# A nanobody against a Paenibacillus ferredoxin domain

How can a binder grip a surface where hydrophobic side chains lie among charged ones and exposed backbone? It must cover the greasy parts without stranding polar groups away from water. That is the problem at this site on a (2Fe-2S) ferredoxin domain-containing protein from Paenibacillus. All structures and outcomes here are model predictions, untested by experiment.

Target sequence: MGKKSKSEERMESLRHHILICQGSSCSEHDSGEVLEAMRKSVKKEGLDEHVRITETGCMLRCSQSPTVVVYPEGVWYQNMTREAAKRLVKEHLIQGNILAAKAQYRYAEGKFHSCKLPKAKKPE

Starting nanobody: EVQLVESGGGLVQPGGSLRLSCAASGYTFSEYRVGWYRQAPGKGREFVAAILSSGKAFYADSVKGRFTISRDNSKNTVYLQMNSLRAEDTAVYYCAASEFSNPLDRYWGQGTQVTVSS

Numbering runs sequentially along each chain, without an antibody scheme. Every swap is in the binder, and each variant is built on and compared with the reference, the best design so far.

## CDR3 and its neighbors

Q: Binder R106 hydrogen-bonds to target N97 and the backbone of Q95 and G96. Does R106L strengthen or weaken the predicted complex?

A: It does neither, and the reference stays. Leucine only grazes target Q95 and G96, while binder P103 gains contact with target E73. The hydrogen bonds seem dispensable here.

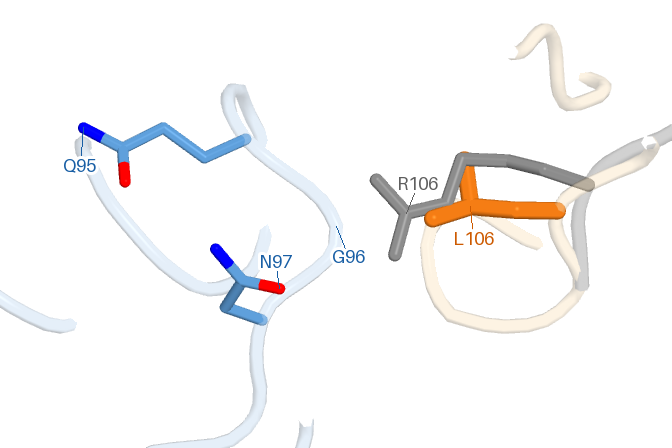
R106L near target Q95, G96 and N97, with the old side chain gray, the new one orange and the target blue. These views use one predicted model apiece and draw its polar contacts as dashes; a bond that most other predictions lack is treated as absent in the text.

Q: Binder S101 touches target R15, and binder L104 nestles among target E73, H92, G96, N97, I98 and R106. Is S101T with L104R deleterious to predicted binding?

A: Yes, and the model finds no convincing pose. Arginine may fit poorly in leucine's niche, but the two swaps cannot be separated.

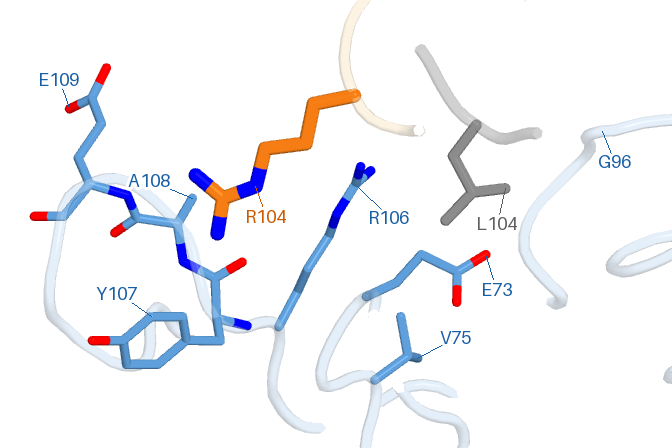
L104R, laid onto the earlier pose, near target E73, V75, G96 and R106.

Q: Binder P103 rests against target H16. Is P103A expected to keep, gain or lose binding?

A: It is likely to keep it, so the reference stands. Alanine scarcely reaches the target, and binder F100 loses target H16 and L47, apparently at little cost.

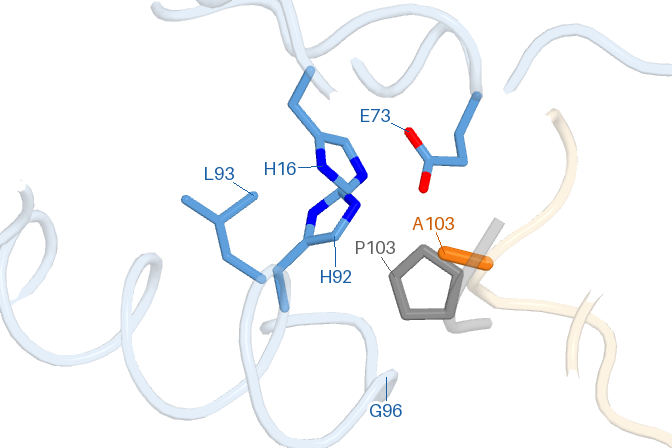
P103A near target H16, E73 and G96.

Q: Does R106H, replacing the binder arginine that bonds to target Q95, G96 and N97, strengthen or weaken the modelled complex?

A: Neither, so it is not adopted. Histidine keeps a hydrogen bond to the target G96 backbone, and binder P103 again picks up target E73. The position appears tolerant.

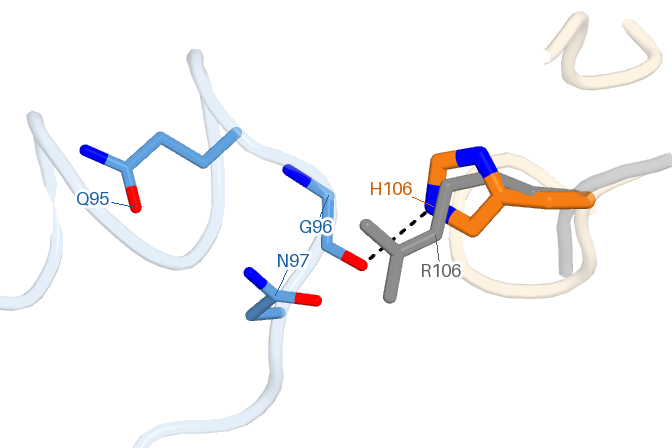
R106H near target Q95, G96 and N97.

Q: Is P103Y, in place of the proline against target H16, deleterious to predicted binding?

A: No, it is advantageous and becomes the reference. Tyrosine still touches target H16, and its backbone hydrogen-bonds to target E73, while binder F47 gains target I94. These gains may outweigh binder F100's loss of target H16 and L47.

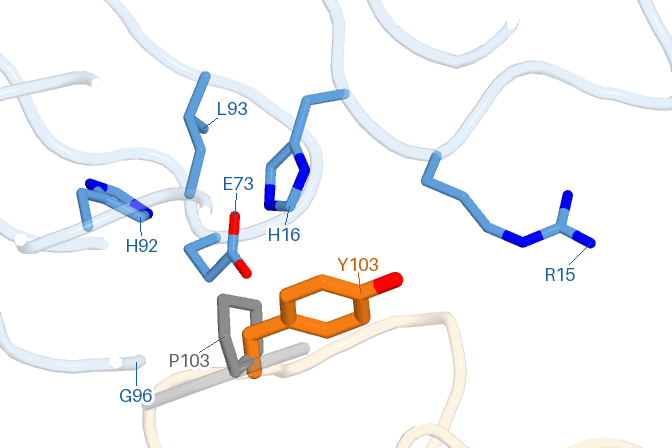
P103Y near target H16, E73, H92 and L93.

Q: Binder R33, in CDR1, hydrogen-bonds to the target I94 backbone, and binder R106 to target Q95, G96 and N97. Should R33Y with R106A keep, gain or lose binding?

A: It is predicted to lose binding, with no reliable pose. Earlier tolerance at binder 106 casts suspicion on R33Y, though neither swap is tested alone.

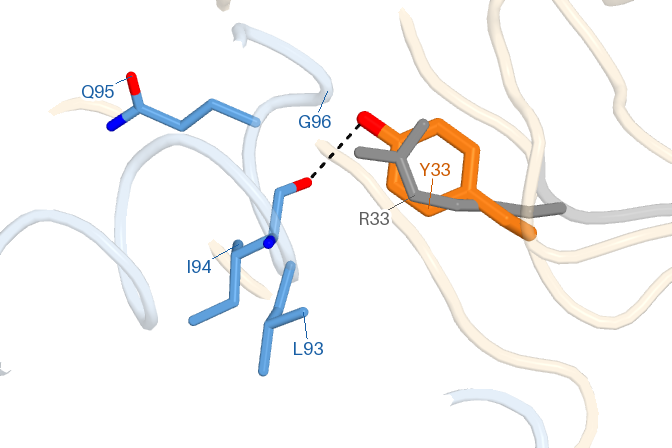
R33Y near target L93, I94, Q95 and G96.

Q: Binder N102 only brushes target E73 and R106. Does N102R strengthen or weaken the predicted complex?

A: It weakens it greatly, leaving no trustworthy pose. The sparse original contacts do not explain why.

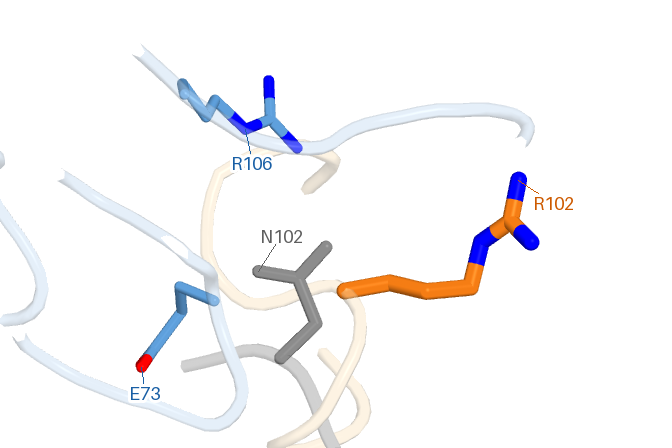
N102R near target E73 and R106.

Q: Is L104E, replacing the leucine amid target E73, H92, G96, N97, I98 and R106, deleterious to predicted binding?

A: Yes, severely, and no dependable pose emerges. Burying a carboxylate beside target E73 is probably costly. Both variants that put a charge here fare poorly, suggesting a hydrophobic niche.

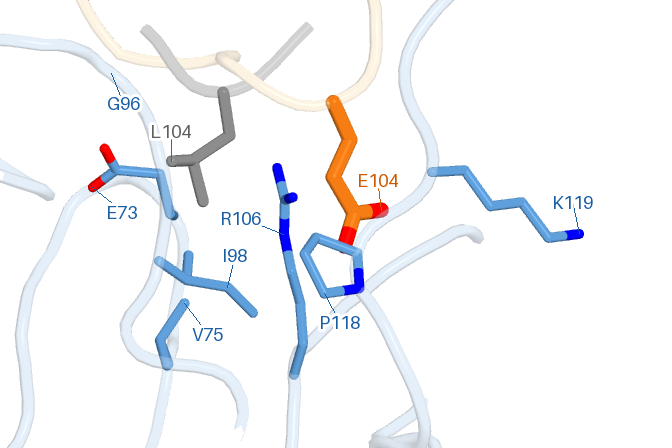
L104E near target E73, V75, G96, I98 and R106.

## CDR2 and the middle of CDR3

Q: Binder F58 lies against target E45, L47 and I94. Is F58W expected to keep, gain or lose binding?

A: It is likely to gain, and becomes the reference. Tryptophan still covers target L47 and I94 and adds a hydrogen bond to the E45 backbone. Its broad ring and NH donor seem suited to a greasy patch with a polar rim.

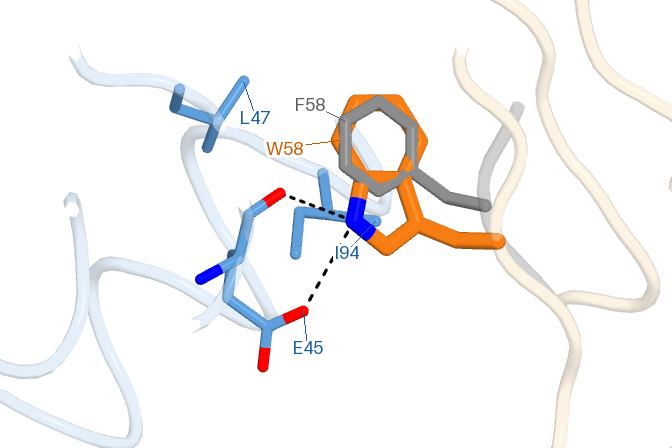
F58W near target E45, L47 and I94.

Q: Binder N102 now hydrogen-bonds to target R106, while binder Y103 touches target H16 and bonds to E73. Does N102R with Y103P strengthen or weaken the modelled complex?

A: It strengthens it greatly, and both swaps enter the reference. Arginine lies against target P72 and E73, and proline against H16, E73, H92 and L93. Binder F100 gains target L47, H50 and a backbone hydrogen bond to H16.

N102R fares badly beside tyrosine, so its effect evidently depends on context. Proline may shape the loop to place arginine by acidic E73, but neither swap earns the credit alone, and W58 is also now present.

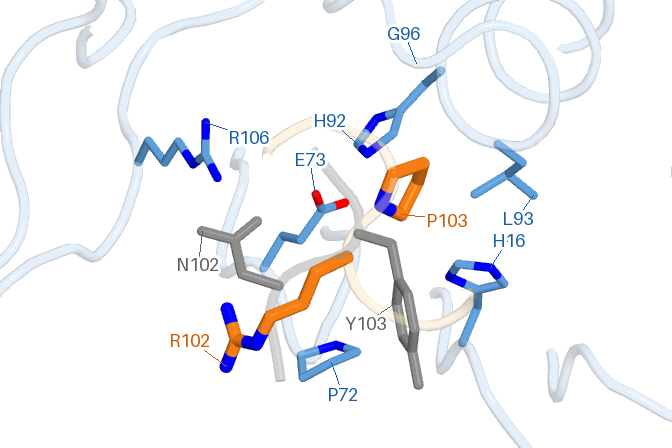
Y103P and N102R near target H16, P72, E73, H92 and L93.

Q: Binder W58 covers target L47 and I94 and now bonds to both the backbone and side chain of E45. Is W58L deleterious to predicted binding?

A: Yes, strongly. Leucine retains only target I94, while binder F100 loses target L47 and H50, and binder S101 loses target P72. Hydrophobicity alone seems insufficient without the ring's reach and donor.

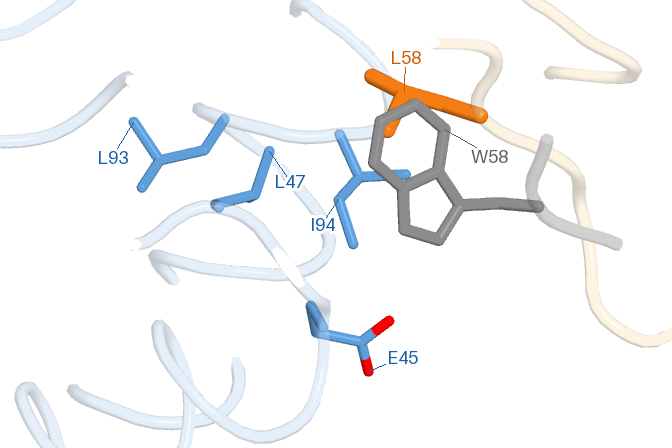
W58L near target E45, L47 and I94.

Q: Binder A50 makes glancing contact with target I94. Is A50V expected to keep, gain or lose binding?

A: It is likely to keep it, and the reference is unchanged. Valine is just as peripheral, although binder R33 gains a hydrogen bond to the target L93 backbone.

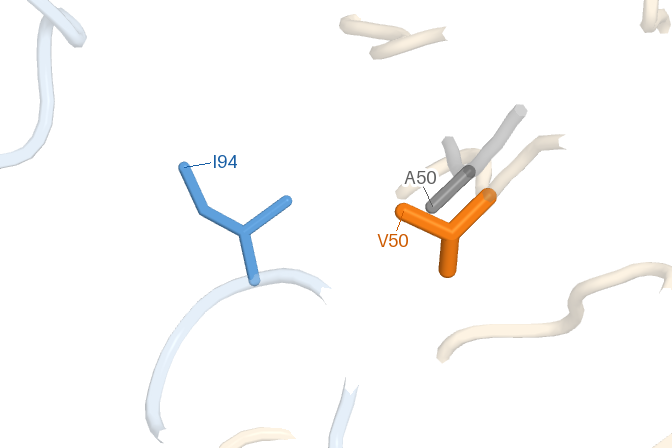
A50V near target I94.

## The flanks of CDR3

Q: Binder F100 contacts target R15, L47 and H50 and bonds through its backbone to H16; binder S101 touches target R15 and P72. Does F100T with S101L strengthen or weaken the predicted complex?

A: It weakens it greatly, and the pose shifts. Threonine keeps only target R15, leucine hardly meets P72, and binder R102 and P103 lose contacts. The missing ring may unseat the loop, though S101L could contribute.

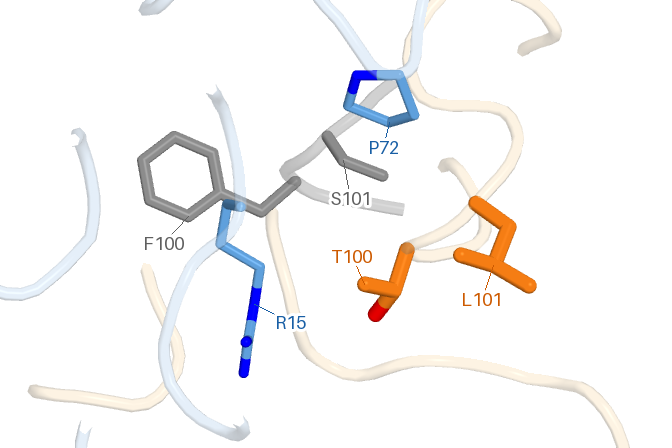
F100T and S101L near target R15 and P72, with the old binder laid onto the new pose.

Q: Is F100Q with R106L deleterious to predicted binding, given that binder F100 meets target R15, H16, L47 and H50, and binder R106 bonds to target Q95, G96 and N97?

A: Yes, markedly. Glutamine retains only target R15, and leucine skims its neighbors. Binder S101 and R102 lose contacts, despite gains at binder R33 and P103. R106L is neutral in the starting design, so F100Q is the likelier cause.

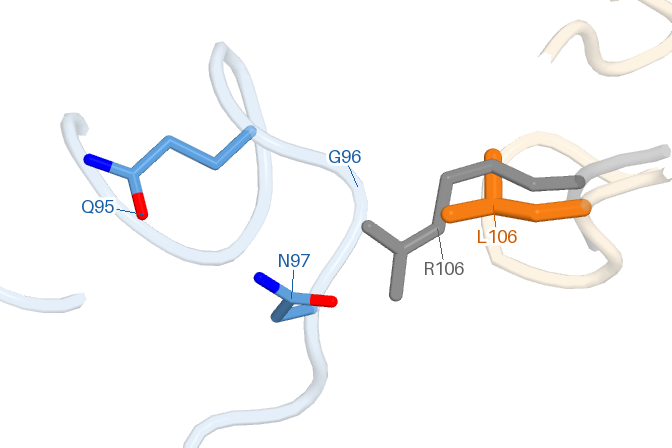
R106L near target Q95, G96 and N97.

Q: Binder S101 sits against target R15 and P72. Is S101Y expected to keep, gain or lose binding?

A: It is likely to lose binding. Tyrosine keeps both contacts, but binder R102 loses target E73, perhaps because the extra bulk displaces it.

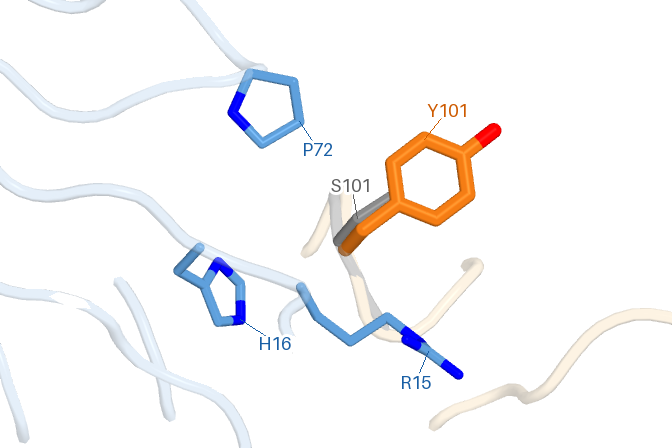
S101Y near target R15, H16 and P72.

Q: Binder D105 forms a salt bridge with target R106, close to the like charge of target E73. Does D105E strengthen or weaken the modelled complex?

A: It weakens it. The bridge survives, the like-charge approach disappears, and binder K56 gains a bond to the target E45 backbone, so the contacts do not explain the loss.

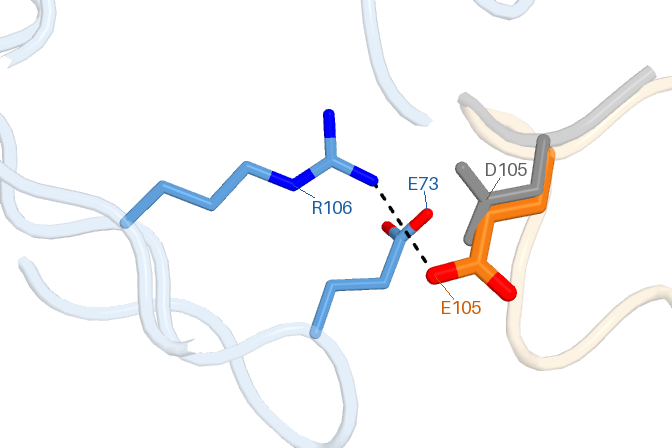
D105E near target E73 and R106.

## The whole interface

The best design carries F58W and N102R, with the original proline restored at 103. It has a confidently modelled interface and is predicted to bind far better than the start.

Final nanobody: EVQLVESGGGLVQPGGSLRLSCAASGYTFSEYRVGWYRQAPGKGREFVAAILSSGKAWYADSVKGRFTISRDNSKNTVYLQMNSLRAEDTAVYYCAASEFSRPLDRYWGQGTQVTVSS

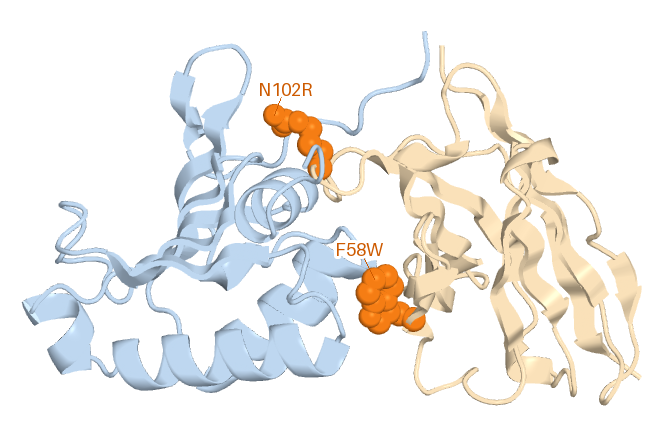
The final complex, with the target pale blue, the binder pale orange and side chains that differ from the start as orange spheres.

The predictions favor tryptophan at binder 58, covering target L47 and I94 while bonding to E45. In CDR3 they favor an aromatic ring at 100, a small residue at 101, arginine at 102 together with proline at 103, leucine in the niche at 104, and aspartate at 105 facing target R106. Binder R33, which bonds to the target I94 backbone, seems worth keeping, while binder 50 and 106 look more forgiving.

They disfavor charge at binder 104, leucine at 58, extra bulk at 101, glutamate at 105, R102 beside Y103, and probably polar replacements for F100.